The target is a Gnk2-homologous domain-containing protein from Mesangiospermae.

Target sequence: MMVVKTPLTLVLILALSSELAKGIPNTNLTQVLCNGAQYFKDDPFAISLAYVLAELVSTTPSRQGYDYHNISPYPNAFAYGHAACNNNTTTTSLTKQDCKTCLDSAKDNLLTSCDAQIGGRVLLVDCTMRYEQYPFDD

Starting minibinder sequence: MIRIIFRDKNGKILSIAEIEDDESPSFTYIDDRGNLWSVSSTLKIKDLVEQLKKETKGKIKIEVEEED

In silico complex, binder last:
């Protein structure tokens, strides 16, 4: 008895393989900068930082040029952010979802590399993310 | 040996980083606000310095010296 199920499982495998095979976005980490000063676990900055980084991931892909600066809305501790995705059409053409995927990876790299630090920046091949406790001009 | 000299806009030395290996450099520097930064990069020093110059927008002057 031949069971011809090209079922949900096979389709999912093909879809996953297709995304993995395209190599876009390239999320390889190329640079990490961390401020040496740390904040405490219960510091109100931690909440403000979480807000900034989440908004950078969700909003930057919808901004002109894949470039977005933000500020947390909580007056007891401000966090300042900047994210950008590669927008150079001659080298790589990122979709909004590709930009989001890259920035998700950038956020994970930031939190892993700059653990509890008051500022950090990561550069991935296809996107960048930065945060600080003060306004910055980049 | 490679030395990276960080100066403020008036030319005063903020810090000096000394690096043995141009491949995958790792060092610290002090910015114009007095923050100590750790840097880890897969870029060579030349490209890394160019990136830092862009980010600081002239607030920090960065010089690279090679010593034998």
């Amino acid at each position: 008895m031949m069971v011809v199920k090209t079922p949900l499982t096979l389709v999912l495998i093909l879809a996953l393989s297709s995304e993995l095979a395209k190599g876009i976005p390239n999320t390889n980490l190329t640079q990490v900068l961390c401020n040496g000063a740390q904040y405490f676990k219960d510091d109100p900055f931690a909440i403000s930082l979480a807000y900034v980084l989440a908004e950078l991931v969700s909003t930057t892909p919808s901004r002109q040029g894949y470039d977005y600066h933000n500020i947390s809305p909580y007056p007891n501790a401000f966090a300042y952010g900047h994210a950008a995705c590669n927008n150079n059409t001659t080298t790589t053409s990122l979709t909004k979802q590709d930009c989001k995927t890259c920035l998700d990876s950038a956020k994970d790299n930031l939190l892993t590399s700059c653990d509890a630090q008051i500022g950090g920046r990561v550069l991935l091949v296809d996107c960048t993310m930065r945060y600080e406790q003060y306004p910055f001009d980049d | 040996m490679i030395r990276i000299i960080f100066r403020d806009k008036n030319g005063k030395i903020l810090s000096i980083a000394e690096i043995e290996d141009d491949e995958s450099p790792s060092f610290t520097y002090i910015d114009d606000r007095g923050n100590l930064w750790s840097v880890s990069s897969t870029l060579k020093i030349k490209d890394l310095v160019e990136q830092l110059k862009k980010e600081t927008k002239g607030k920090i002057k960065i010089e690279v010296e090679e010593e034998d």

All structures and outcomes here are computed predictions, and none has been checked by experiment.

## Trial 1: positions 33 and 38

With histidine in place of Arg33 and asparagine in place of Ser38, the binder scores below the starting design, which remains the incumbent, or best so far. His33 loses the arginine's packing against target Tyr134. Asn38 keeps the backbone pairing with target Cys34 but drops the serine's additional hydrogen bond to that backbone. Either loss could be responsible.

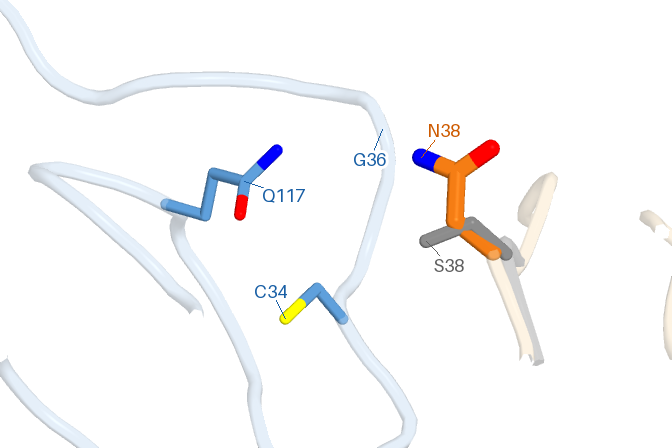
Asparagine (orange) in place of Ser38 (gray), with target Cys34, Gly36 and Gln117 in blue. Each close-up shows one of several predicted models, with close polar atoms joined by dashes; some don't hold up in repeat predictions, and the text doesn't count them.

## Trial 2: position 41

Asparagine in place of Ser41 scores far below the incumbent. The serine, on the binder's fourth strand, hydrogen-bonds to target Gln31, whereas the variant cannot be placed reliably. The larger amide may not fit where the hydroxyl does.

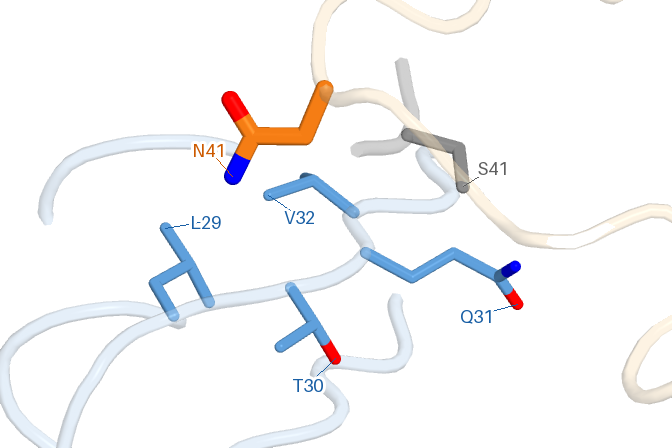
Asparagine in place of Ser41, overlaid on the incumbent's pose near target Thr30, Gln31 and Val32.

## Trial 3: position 16

Alanine in place of Ile16 scores level with the incumbent and is not kept. Neither side chain at this second-strand position makes lasting contact with the target.

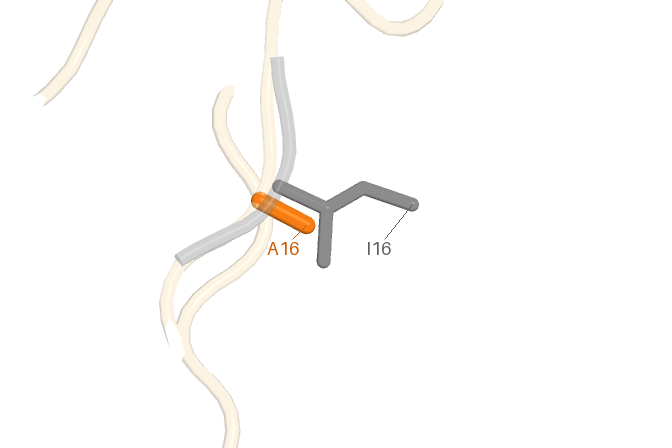
Alanine in place of Ile16, with no target residue close enough to draw.

## Trial 4: position 37

With isoleucine in place of Trp37, the modelled interface improves, giving a new incumbent. The tryptophan lies against target Leu33, Cys34, Asn35, Gly119 and Glu132; isoleucine retains only Leu33 and Asn35. Beta-branched residues favor strands, so a better fit to the fourth strand may outweigh the smaller footprint.

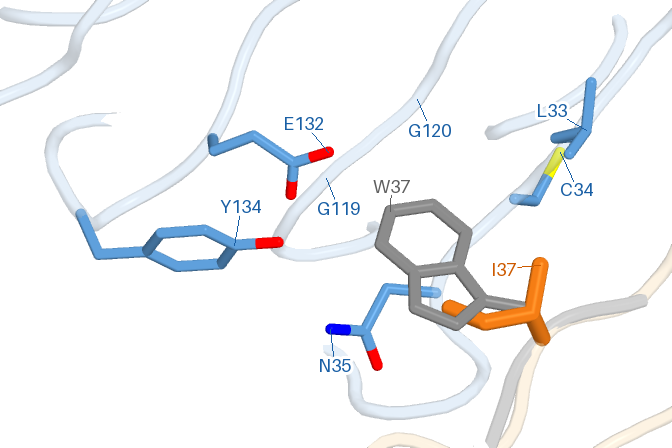
Isoleucine in place of Trp37, with target Leu33, Cys34, Asn35, Gly119 and Glu132.

## Trial 5: positions 24 and 35

Lysine in place of Ser24, together with aspartate in place of Asn35, scores above the incumbent, and both mutations carry forward. Loop position 24 has no stable target contact before or after. Binder Asp35 touches and hydrogen-bonds to target Asn35, as its predecessor does. The contacts do not explain the gain, and neither mutation can be credited alone.

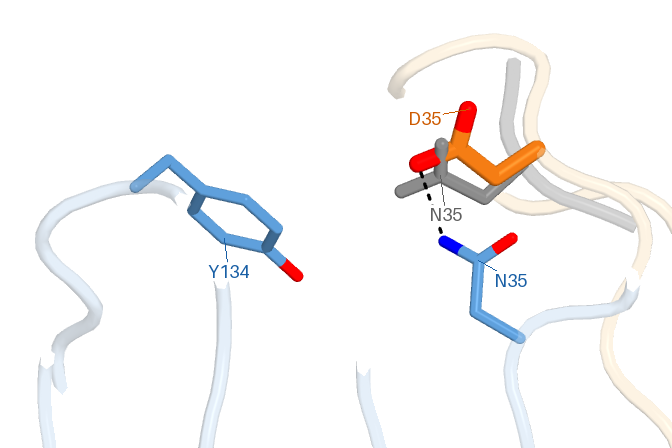
Aspartate in place of binder Asn35, with target Asn35 and Tyr134.

## Trial 6: position 55

The modelled interface deteriorates sharply with glutamine in place of Glu55. The glutamate, on the binder's helix, forms a salt bridge with target Arg121, and the neutral variant has no dependable placement. This particular incumbent may rely on that charge pair.

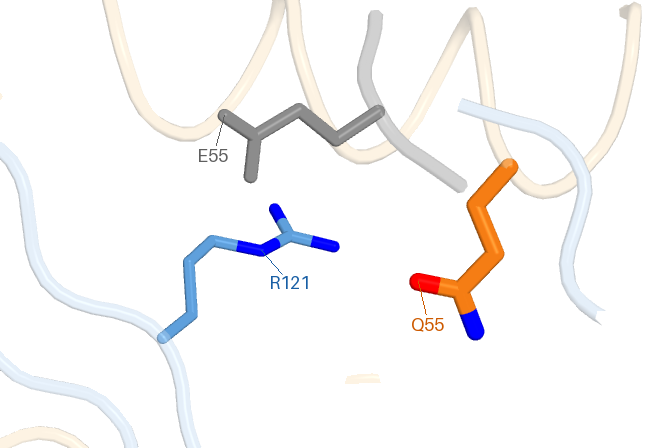
Glutamine in place of Glu55, overlaid on the incumbent's pose beside target Arg121.

## Trial 7: position 40

Lysine in place of Ser40 scores about even with the incumbent, which stays. Both residues pair with target Val32 through the backbone, which probably explains why the side chain matters little.

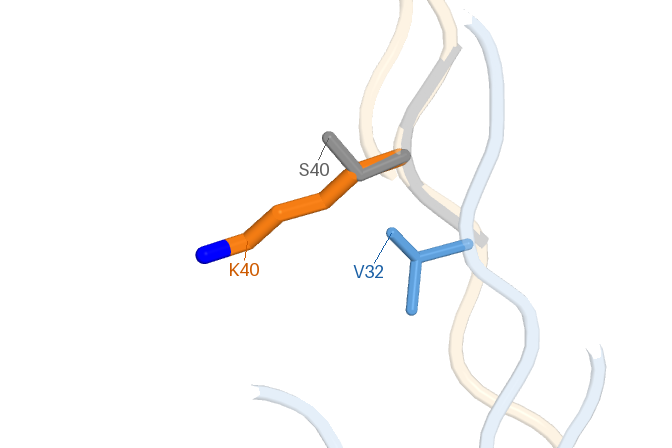
Lysine in place of Ser40, with target Val32.

## Trial 8: position 51

Glutamate in place of Gln51 leaves the score essentially unchanged and is not adopted. The glutamine only grazes target Gln31 and Leu123. Glutamate settles against Leu123, but the closer contact brings no evident benefit.

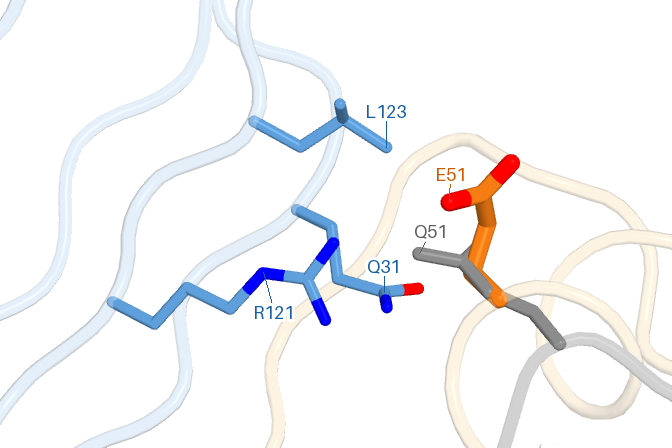
Glutamate in place of Gln51, with target Gln31, Arg121 and Leu123.

## Trial 9: position 48

Alanine in place of Leu48 scores above the incumbent and is carried forward. The leucine's packing against target Gln31 gives way to a hydrogen bond from the alanine's backbone. Binder Val39 and Gln51 now also rest against Gln31, and Gln51 against target Leu123. Removing bulk plausibly lets the helix sit closer.

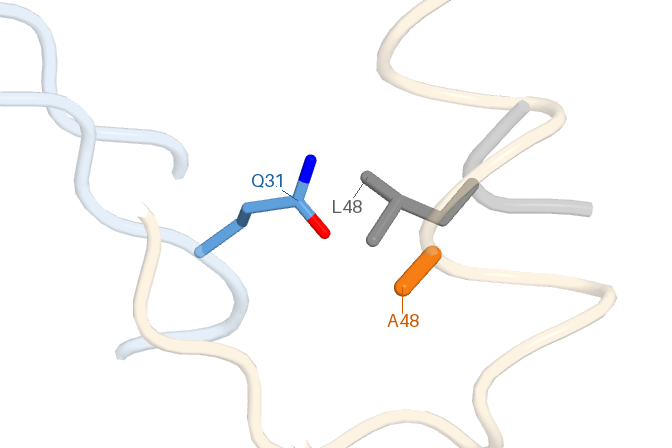
Alanine in place of Leu48, with target Gln31.

## Trial 10: position 52

With tyrosine in place of Leu52, the modelled interface deteriorates. Tyrosine keeps the contact with target Leu33 and reaches target Arg121, while new polar contacts appear elsewhere. However, binder Ser41 loses its hydrogen bond to target Gln31, and the side chain of binder Thr42 loses its bond to the target's Thr30 backbone. The ring may gain its reach by disturbing the strand's end.

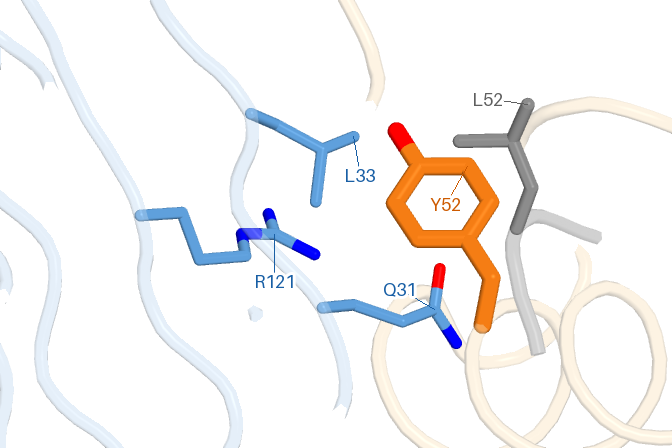
Tyrosine in place of Leu52, with target Gln31, Leu33 and Arg121.

## Trial 11: positions 43 and 52

Combining tryptophan in place of Leu43 with arginine in place of Leu52 scores far below the incumbent. Binder Leu43 skims target Thr30 and Gln31, and Leu52 meets target Leu33; the variant's position is uncertain. Bulk in the loop, charge beside a hydrophobic residue, or both could be the cause.

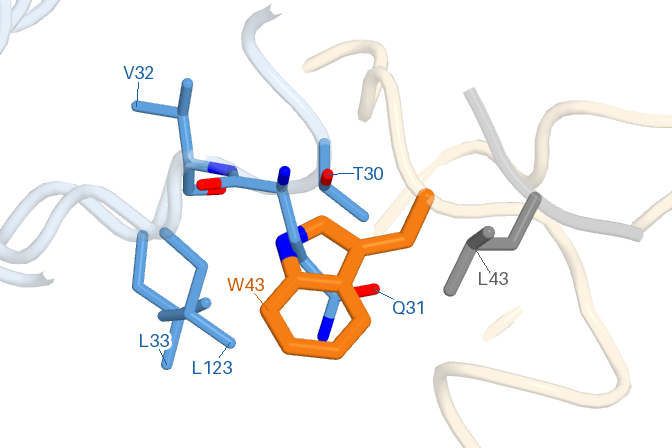
Tryptophan in place of Leu43, overlaid on the incumbent's pose near target Thr30, Gln31 and Leu33.

## Trial 12: position 51

Serine in place of Gln51 scores on a par with the incumbent, which is retained. The shorter side chain largely gives up packing against target Gln31 and Leu123, suggesting that this packing contributes little.

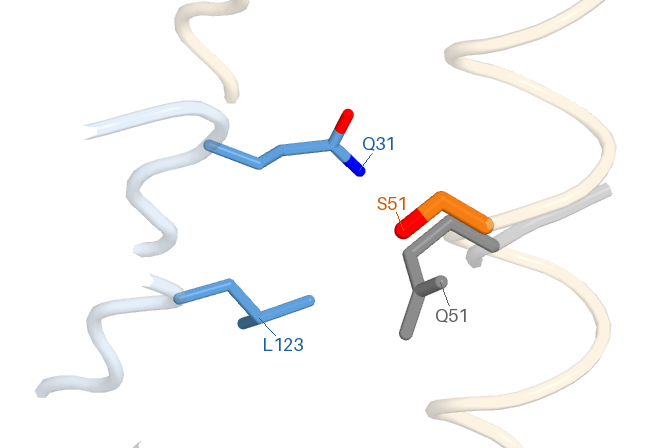
Serine in place of Gln51, with target Gln31 and Leu123.

## Trial 13: position 55

Glutamine in place of Glu55, now tried alongside Ala48, scores about the same as the incumbent and is not kept. Here the glutamate touches target Arg121 and Leu123 and bonds to Arg121 through its backbone, without a salt bridge. Glutamine preserves the Arg121 contacts, meets target Leu33 and hydrogen-bonds to target Gln31. The contrast with trial 6 suggests that a mutation's cost depends on the surrounding design.

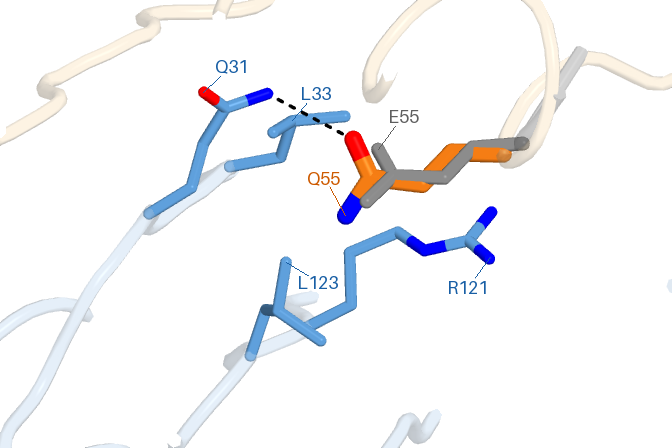
Glutamine in place of Glu55, with target Gln31, Leu33, Arg121 and Leu123.

## Trial 14: position 18

Tyrosine in place of Glu18 scores far below the incumbent. No trustworthy complex emerges, although this second-strand glutamate has no persistent target contact. The interface contacts offer no explanation.

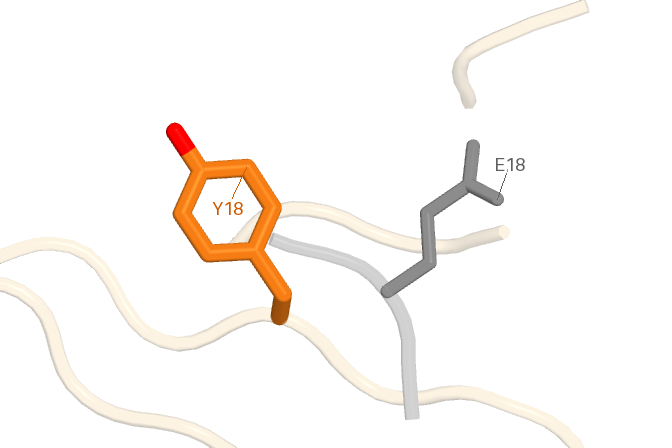
Tyrosine in place of Glu18, with no target residue near enough to show.

## Trial 15: positions 29 and 51

With isoleucine in place of both Tyr29 and Gln51, the modelled interface deteriorates greatly. Third-strand Tyr29 only brushes target Leu33, and Gln51 lies against target Gln31 and Leu123; the variant has no reliable pose. Since position 51 tolerates other mutations, losing the tyrosine is a reasonable suspect, though isoleucine could also unsettle the helix.

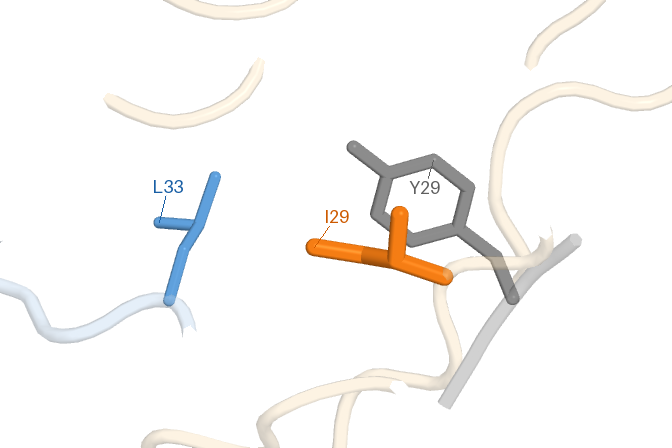
Isoleucine in place of Tyr29, overlaid on the incumbent's pose beside target Leu33.

## Trial 16: position 37

Proline in place of Ile37 scores far below the incumbent. Isoleucine covers target Leu33 and Asn35, while the proline variant cannot be positioned with confidence. Proline lacks a backbone amide hydrogen and restricts the chain's geometry, so it probably distorts the pairing strand.

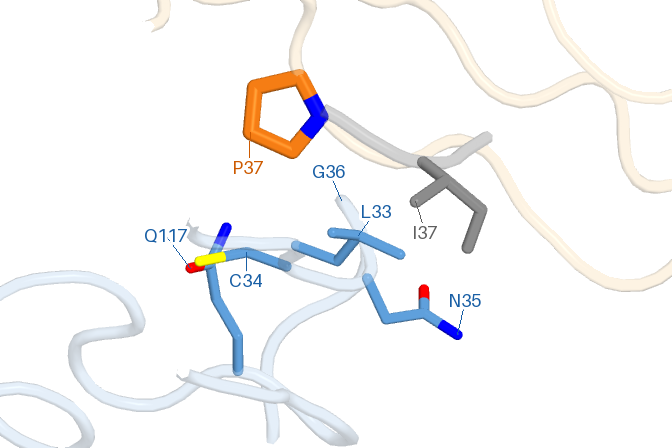
Proline in place of Ile37, overlaid on the incumbent's pose along target Leu33 to Gly36.

## Trial 17: position 51

Histidine in place of Gln51 roughly ties with the incumbent and is set aside. It keeps the contact with target Leu123 and loses that with target Gln31, again suggesting a permissive position.

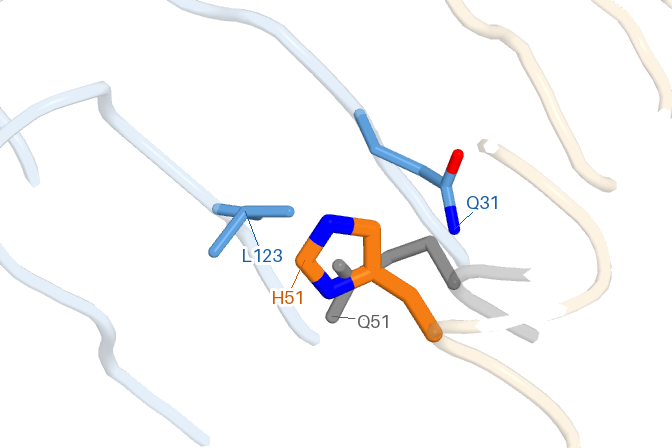
Histidine in place of Gln51, with target Gln31 and Leu123.

## Trial 18: positions 37 and 52

Given glutamate in place of Ile37 and alanine in place of Leu52, the modelled interface deteriorates severely. Both original side chains press against target Leu33, and the variant finds no convincing placement. Loss of hydrophobic cover is a likely cause, but the mutations' effects cannot be separated.

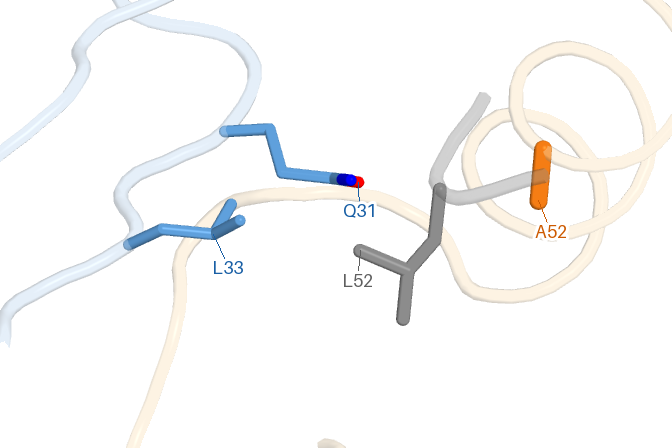
Alanine in place of Leu52, overlaid on the incumbent's pose near target Gln31 and Leu33.

## The resulting design

The overall best is the incumbent from trial 9, which scores far above the start and has a confidently predicted interface. It carries lysine in place of Ser24, aspartate in place of Asn35, isoleucine in place of Trp37 and alanine in place of Leu48.

Final sequence: MIRIIFRDKNGKILSIAEIEDDEKPSFTYIDDRGDLISVSSTLKIKDAVEQLKKETKGKIKIEVEEED

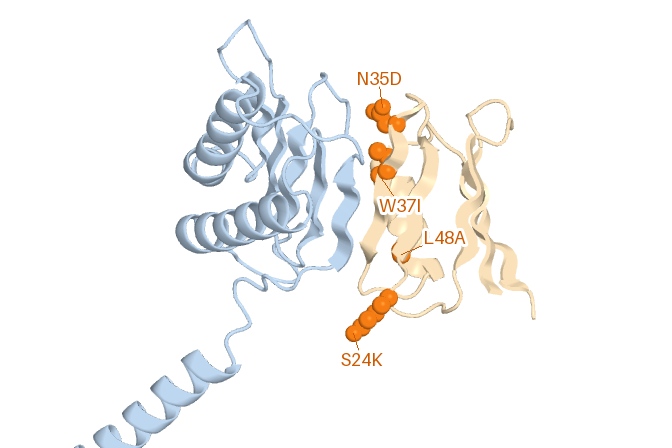
The final complex, with the target pale blue, the binder pale orange and the mutated side chains as orange spheres.

The predictions favor a binder that pairs with the target's strand, the backbones of binder Leu36, Ser38, Ser40 and Thr42 bonding to target Gly36, Cys34, Val32 and Thr30 respectively. Small hydroxyl side chains at binder positions 38, 41 and 42 add hydrogen bonds. Nearby, binder Arg33 rests on target Tyr134, and Asp35, favored jointly with Lys24, bonds to target Asn35.

Target Leu33 appears best served by medium-sized aliphatic partners, binder Ile37 and Leu52, and target Gln31 by a small residue at binder position 48. Glutamate is the safer choice at position 55, facing target Arg121, although glutamine does about as well once Ala48 is present. Binder positions 16, 40 and 51 tolerate the single mutations tried.

In the binder, the predictions disfavor proline at 37, asparagine at 41 and tyrosine at 18 or 52. They also disfavor the paired mutations that put charge beside target Leu33, replace binder Arg33 and Ser38 together, or put isoleucine at both 29 and 51.